Side-chain replacements in a nanobody against a DUF4440 domain-containing protein

Target, a DUF4440 domain-containing protein from Actinomycetota (possibly one domain of it): MTTAAQNQEIAAIEAVIADAQTLQLDVDGYTGLLDEDVSVINFFGRRVRGRDNLRTIMREAMASPLADVRTTHEVVDVRLVRPDVALVAVVKHVFDEREGADPLHADRGMMTFVLLKEQGRWLISSAQTTPIKAS

Starting nanobody (VHH): EVQLVESGGGLVQPGGSLRLSCAASGFTIGAYDSAWYRQAPGKGRELVAGIDYDGSTYYADSVKGRFTISRDNAKNTLYLQMNSLRPEDTAVYYCAATFLHPETSVPVEHWGQGTLVTVSS

Here is the predicted structure of the unmutated complex.
């Protein structure tokens, strides 16, 4: 793979991670970034398997007070470990703007994303978050 | 508009049985991890039984083998079957549901008002 081709793949991968942030309140848009068998592990160690299961859970979140909680993705590193497999390290920042909200257990998490390229598209296949201890 | 409403509490003799119900409205109980807690007078609130969104169940040692938690997603209702009741089971019983968002560190927690169970001869 040439350096120019590698840079194009990295840019496409970074766009998926940016879209995951932008679409976080658009359930169909967000889940469209995921493969069918996706695995997501949250700040609490809870795993959700499958795009359809995640869609259901995210719809429930939109109907709850969590509409005022936002997150951002700060990309730390992108590794193209195979032509069709990428590992992305991300710091997720959590902002709870709800009035009277309790202090967050964690306001940041270190994430690993695994992306697979399928039929010319990079899709999120795994996302896991480890809470970062507040100083 | 979110509510958990417990029912089925009452006075029962030792060795008897009761079935508690917890009707959920304003949210889908099957997407939540659900549990029963109890609080005796002058004591702290303690976990009795739980059922996760995937159907996995767990019990406090003091009730294992005597109590059974279950959930009917079509009725949006959580249940606690209590058999072989003892005076030390006397408490206000609360249902609770916790939503653990897949993308944030912020949980959502809903509690019912409680239903009194009195076990006495």
């Amino acid at each position: 793979m040439t350096t120019a081709a590698q840079n194009q793949e990295i840019a496409a991968i970074e766009a998926v991670i940016a879209d995951a942030q932008t679409l976080q309140l658009d359930v169909d848009g967000y889940t469209g970034l995921l493969d069918e068998d996706v695995s997501v592990i949250n700040f609490f160690g809870r795993r959700v398997r499958g795009r359809d299961n995640l869609r259901t859970i995210m719809r429930e979140a939109m109907a709850s007070p969590l509409a005022d909680v936002r997150t951002t993705h700060e990309v730390v590193d992108v590794r193209l470990v195979r032509p069709d497999v990428a590992l992305v390290a991300v710091v997720k920042h959590v902002f709870d703007e709800r009035e009277g909200a309790d202090p967050l257990h964690a306001d940041r998490g270190m994430m690993t994303f695994v992306l697979l390229k399928e039929q010319g598209r990079w899709l999120i296949s795994s996302a896991q978050t480890t809470p970062i201890k507040a100083s | 508009e979110v509510q958990l409403v417990e029912s089925g509490g009452g006075l029962v003799q030792p060795g008897g049985s009761l079935r508690l119900s917890c009707a959920a409205s304003g949210f889908t109980i099957g997407a939540y991890d659900s549990a029963w807690y109890r609080q005796a007078p002058g004591k702290g609130r303690e976990l009795v039984a739980g059922i996760d969104y995937d159907g996995s169940t767990y019990y406090a040692d003091s009730v294992k083998g005597r109590f059974t938690i279950s959930r009917d997603n079509a009725k949006n209702t959580l249940y606690l079957q209590m058999n072989s009741l003892r005076p030390e089971d006397t408490a206000v019983y609360y249902c609770a549901a916790t939503f653990l968002h897949p993308e944030t560190s912020v949980p959502v927690e809903h509690w019912g008002q409680g239903t009194l169970v009195t076990v006495s001869s």

The site combined a helical face of the target (L54, I57, E60, A61, L66), strands carrying N42, R46, R47, V69 and K92, and a loop bearing F43 and F44. In the starting model, the nanobody's CDR1 lay against target E60, and its D33 formed a salt bridge with target R46. Y53 of CDR2 sat beside that arginine, while CDR3 residues 99 to 108 spread over the largely hydrophobic remainder. Numbering is sequential along each chain and follows no antibody scheme. All structures and effects on binding were computed, and none was measured.

The first mutant was T104→S + V106→T, in CDR3, where the threonine had rested on target V69 and the valine on target L66, V69 and D96. The pair was predicted to weaken binding, and the starting design remained the parent sequence. The mutant could not be placed reliably on the target, so its contacts were unknown. Each replacement removed a methyl group, which may have cost hydrophobic packing, but their effects could not be separated.

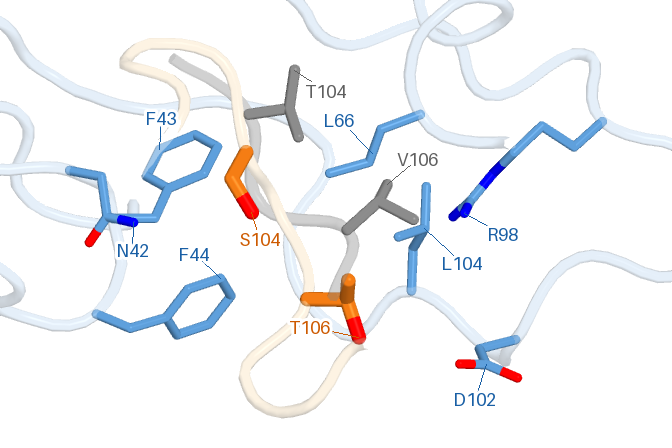
T104→S + V106→T near target F43, F44 and L66, with old side chains in gray, new ones in orange and target residues in blue. These views use one predicted model apiece and draw its polar contacts as dashes; the text follows the consensus of the predictions, so the two can differ.

Y32→H changed a CDR1 tyrosine that lay against target E60. Computed binding went up sharply, and this mutant became the parent sequence. The histidine hydrogen-bonded to E60, and CDR3 shifted to reach target M58, M62 and R98, although binder A31 and F99 lost some packing. The smaller polar ring probably suited the glutamate better, and the resettling of CDR3 may also have contributed.

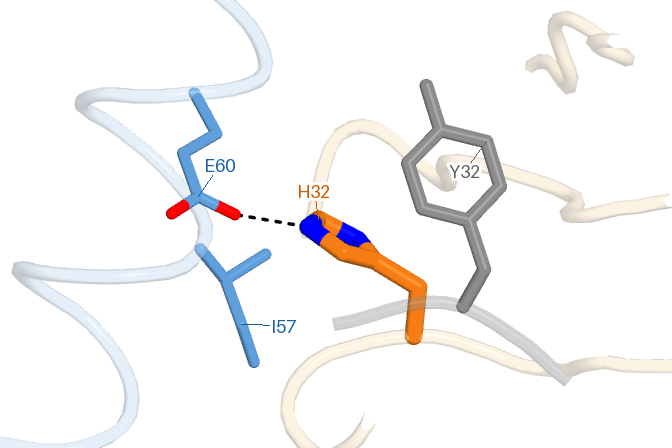
Y32→H beside target I57 and E60.

In CDR2, Y53→E replaced a ring that covered target R47 and V48 and hydrogen-bonded to the R47 backbone. It was predicted to be strongly deleterious. The glutamate only grazed those residues and formed no salt bridge, despite the nearby arginines. A likely explanation is that a charged group was partly shielded from water without gaining a partner.

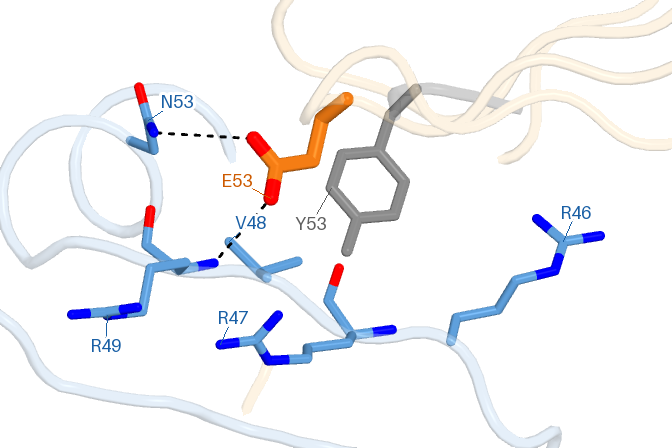
Y53→E with target R46, R47, V48 and R49.

P107→Y altered a CDR3 proline whose contact was a backbone hydrogen bond to target R98. The replacement was predicted to strengthen binding and was carried forward. Tyrosine kept that bond and added packing against target F44. Binder L100 also reached F44, and the backbones of binder H101 and T104 bonded to target N42 and F43, respectively. An aromatic partner for F44 seems to have helped seat the whole loop.

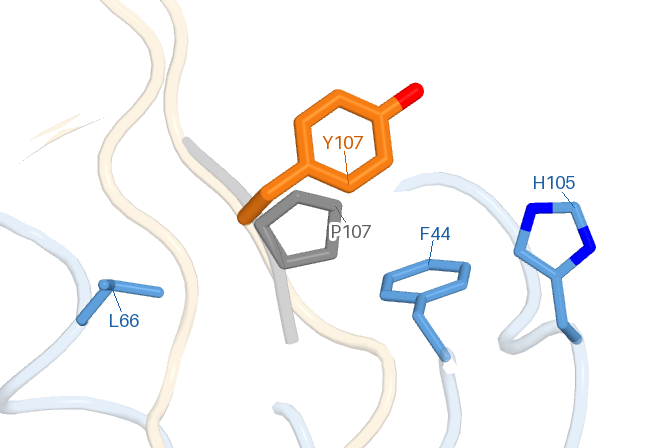
P107→Y with target F44, L66 and H105.

Binder S105 sat against target F43 and F44, and the next mutant was S105→I. It was predicted to be neutral, so the parent sequence kept serine. Isoleucine extended the packing to target A106, while the backbone bond between binder T104 and target F43 disappeared. The gain and the loss may have offset each other.

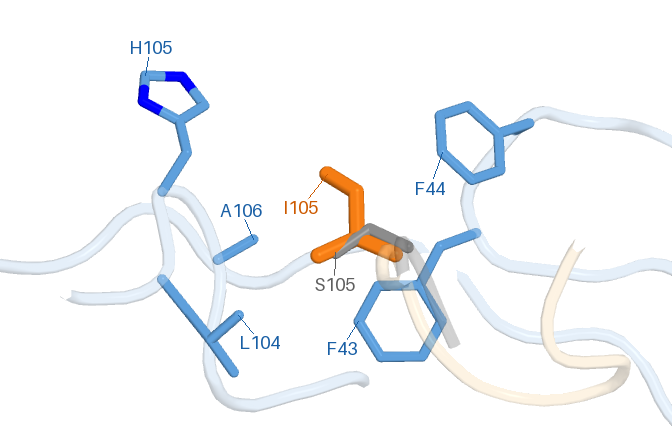
S105→I with target F43, F44 and A106.

F27→I changed a CDR1 residue that only brushed target E60. Computed binding went down. Isoleucine was just as peripheral, so its own contacts did not explain the result. Elsewhere, binder H32 lost its hydrogen bond to target E60 and several CDR3 contacts changed, suggesting that the phenylalanine supported the shape of the binding loops.

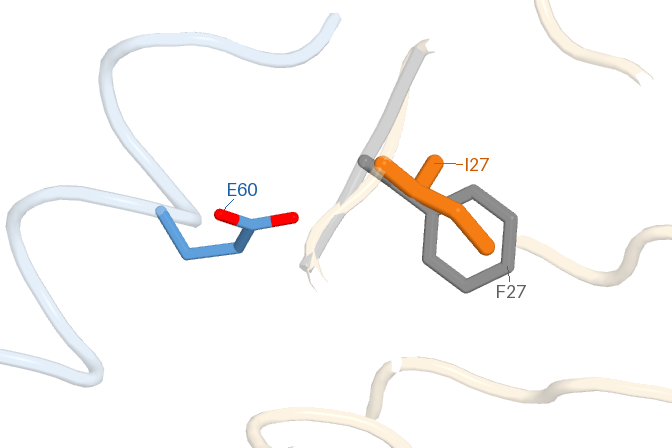
F27→I near target E60, with the old binder laid onto the new pose.

Its neighbour was replaced in T28→H. The threonine had hydrogen-bonded to target E60 through both backbone and side chain. The change was predicted to be harmless, with no advantage, and was not kept. Histidine made both bonds and added some packing on E60, so either polar side chain apparently served.

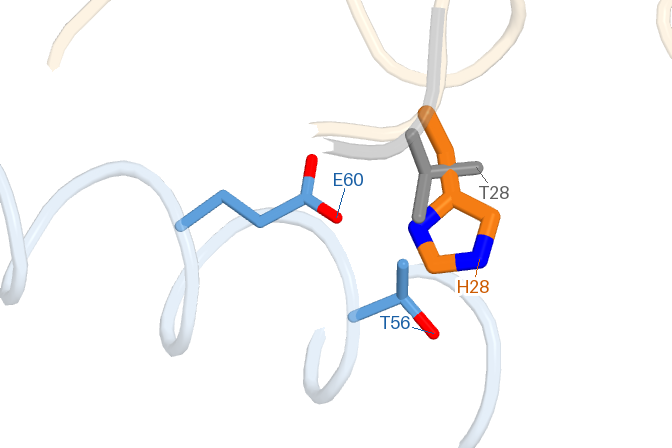
T28→H beside target T56 and E60.

S105→Y put an aromatic ring in place of the serine next to target F43 and F44. Computed binding stayed about level, and the parent sequence was unchanged. Tyrosine kept those contacts, reached target V94 and D107, and hydrogen-bonded to the latter. The added contacts may only have repaid the cost of ordering a large side chain and displacing water from the aspartate.

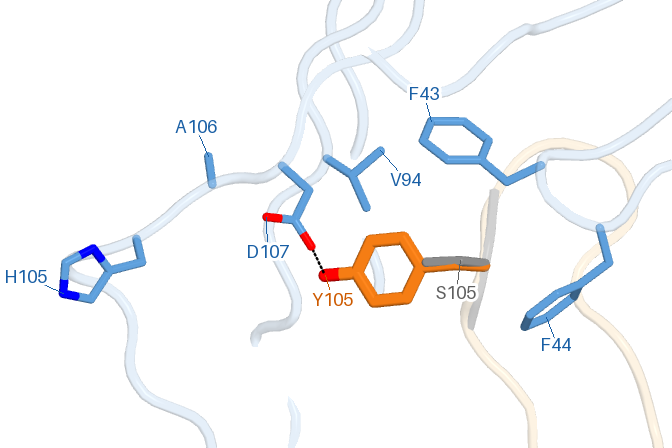
S105→Y with target F43, F44, V94 and D107.

L100→G + P102→M changed a CDR3 leucine lying on target F44 and R46 and a proline touching target L54. Together they were predicted to be harmful. Methionine still met L54, but glycine lost the leucine's contacts and scarcely reached target L66. The loop's backbone bonds to target N42 and F43 also went. Lost packing and a more flexible loop were both plausible causes, and neither replacement could be blamed alone.

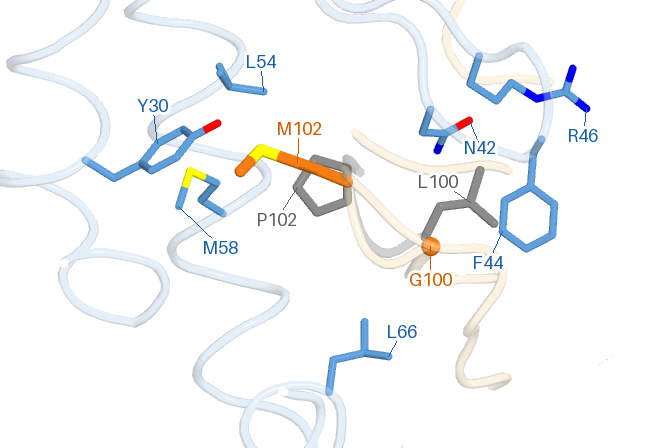
L100→G + P102→M with target N42, F44, R46, L54 and L66.

In F27→H + Y53→D, the phenylalanine had been at the fringe of target E60. The tyrosine had lain across target R46, R47, V48 and I57, with a hydrogen bond to the R47 backbone. This mutant was predicted to weaken binding greatly. Histidine remained marginal, while aspartate gave up the tyrosine's contacts for a bond to the backbone of target R49. CDR3 also lost contacts with target N42, F44 and L66. The result fitted the earlier intolerance of an acid at binder position 53, though losing F27 may have added to it.

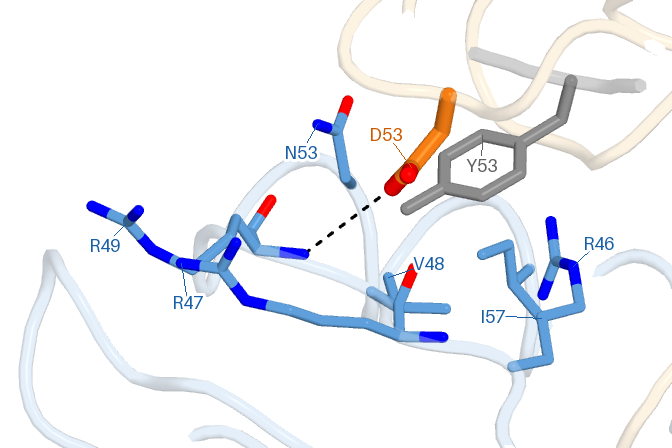
Y53→D with target R46, R47, V48, R49 and I57.

V106→A trimmed a CDR3 valine that touched target L66 and V69. It was predicted to be beneficial and entered the parent sequence. Alanine retained only the V69 contact, and the adjacent binder S105 gained a hydrogen bond to the backbone of target A106. Removing a side chain that branches close to the backbone may have let the loop settle more comfortably.

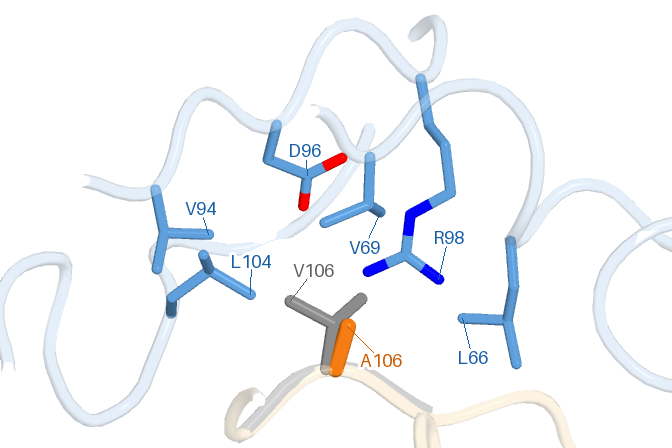
V106→A with target L66, V69, V94 and D96.

S105→K came next. In this parent sequence, the serine touched target F43 and F44 and bonded to the backbones of target H105 and A106. The predicted effect was neutral, and serine stayed. Lysine lost those bonds but still lay against both rings, presumably through the hydrocarbon part of its side chain. The serine's hydrogen bonds therefore appeared dispensable.

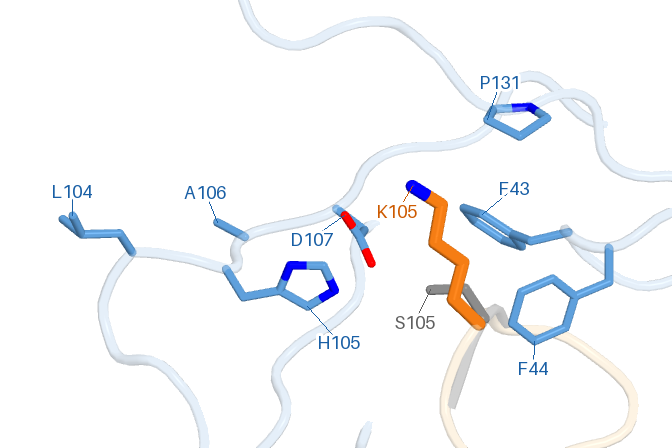
S105→K with target F43, F44, H105 and A106.

Y53→V put a small hydrophobic residue in place of the tyrosine, which at this stage rested on target R46 and V48. Computed binding hardly moved, and tyrosine was retained. Valine made only glancing contact with R46. Since the ring could be spared here, the earlier penalties at this position probably owed more to negative charge than to lost packing, although the parent sequences differed.

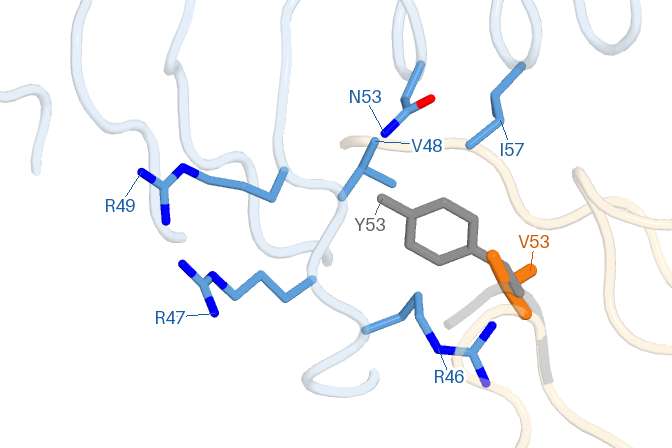
Y53→V with target R46, R47, V48 and I57.

Y107→P restored the starting proline where tyrosine had contacted target F44 and bonded through its backbone to target R98. The reversion was predicted to be very harmful. The R98 bond survived, but binder positions 107 and 100 both lost F44, and binder H101 lost its backbone bond to target N42. This mirrored the forward replacement and supported the idea that the ring organized neighbouring parts of CDR3.

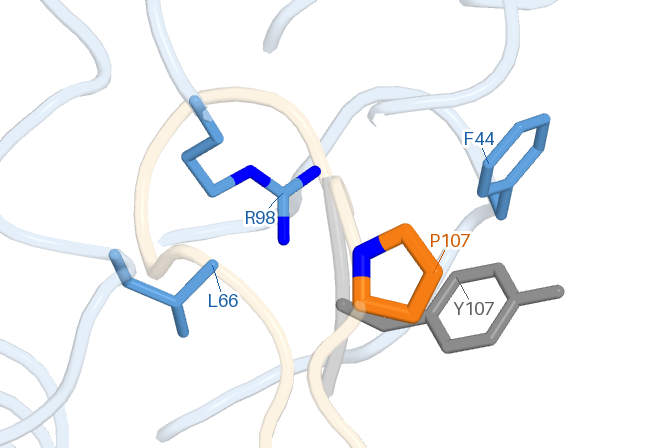
Y107→P with target F44, L66 and R98.

F99→L + A106→Q changed a CDR3 phenylalanine lying on target E60 and the alanine touching target V69. The pair was predicted to be helpful, and both passed into the parent sequence. Leucine fitted against target E60, A61 and L66. Glutamine reached target V69, D96 and R98 and hydrogen-bonded to target D107. Meanwhile, binder H32 exchanged its bond to target E60 for packing. Leucine may have matched the helical face better, and unbranched glutamine could extend to polar partners, but neither was tested alone.

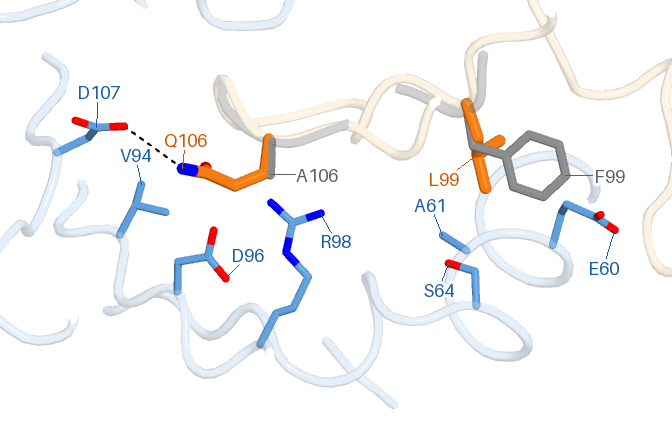
F99→L + A106→Q with target E60, A61, D96, R98 and D107.

T104→W enlarged a residue that nestled against target F43 and V94 and shared a backbone-to-backbone hydrogen bond with F43. Computed binding fell. Tryptophan lay instead against target V69, T71 and K92, and the backbones of binder residues 102 and 104 bonded to target N42. Binder H101, E103 and Q106 each lost some packing, so the bulky ring probably pushed the loop out of its preferred arrangement.

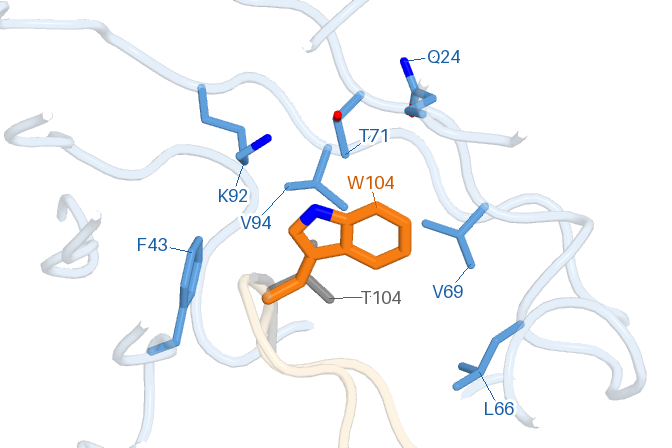
T104→W with target F43, V69, T71, K92 and V94.

S105→P replaced the serine, which now hydrogen-bonded to target D107 as well as touching target F43 and F44. It was predicted to be deleterious. Proline contacted all three and target V94, but made no hydrogen bond. Because isoleucine, tyrosine and lysine had been tolerated, the likelier cause was proline's constrained backbone or its missing amide hydrogen.

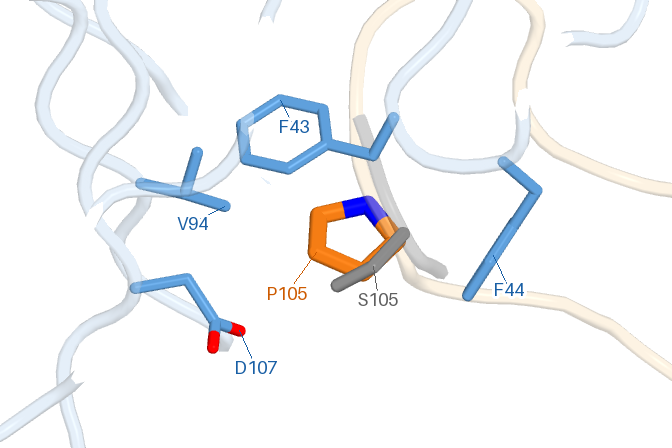
S105→P with target F43, F44, V94 and D107.

H101→L changed a histidine that leaned on target V69 and bonded through its backbone to target N42. This replacement was predicted to weaken binding. Leucine touched both L66 and V69 of the target, but the N42 bond was gone. The extra hydrophobic contact may have drawn the backbone away from a more useful polar interaction.

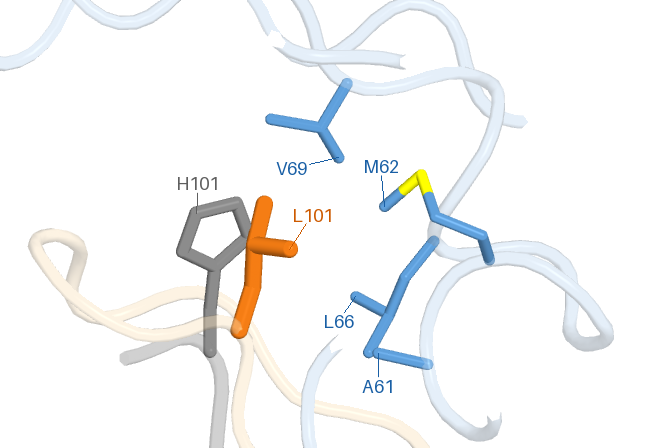
H101→L with target A61, M62, L66 and V69.

The best design of the series carried Y32→H + F99→L + V106→Q + P107→Y. Its computed binding was far better than that of the starting nanobody, and its interface was modelled with confidence.

Final sequence: EVQLVESGGGLVQPGGSLRLSCAASGFTIGAHDSAWYRQAPGKGRELVAGIDYDGSTYYADSVKGRFTISRDNAKNTLYLQMNSLRPEDTAVYYCAATLLHPETSQYVEHWGQGTLVTVSS

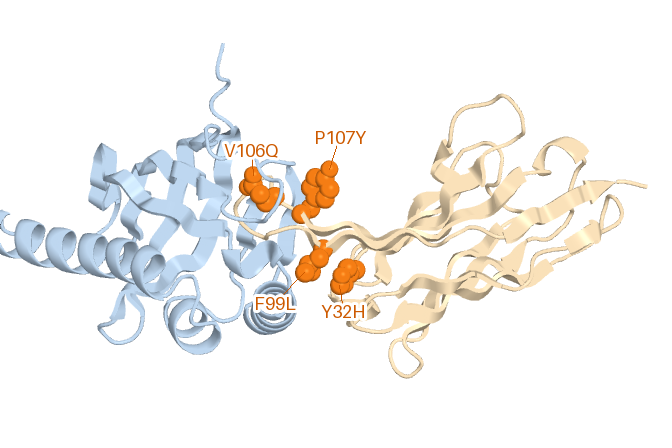
The final complex, with the target in pale blue, the binder in pale orange and side chains that differ from the start as orange spheres.

Overall, the predictions favored a binder whose CDR3 covered target F43, F44, L66 and V69 while holding its backbone close to target N42 and F43. The clearest preferences were tyrosine at binder position 107, against target F44, and histidine over tyrosine at 32, beside target E60. Histidine at 101 and the compact threonine at 104 were best retained, as were F27 and the pair L100 and P102. Position 106 did better with alanine than valine, and better again with glutamine when leucine accompanied it at 99. The salt bridges from binder D33 and E103 to target R46 and K92 were present in the starting and final models, but were never tested by replacement.

Binder position 28 accepted threonine or histidine, 53 accepted tyrosine or valine, and 105 took side chains of varied size and polarity without predicted gain. The predictions disfavored an acid at 53, even among the target's arginines, along with proline at 105 or 107, tryptophan at 104 and leucine at 101. Added side-chain contact was often not enough on this surface, and seemed most useful when it also helped CDR3 sit well.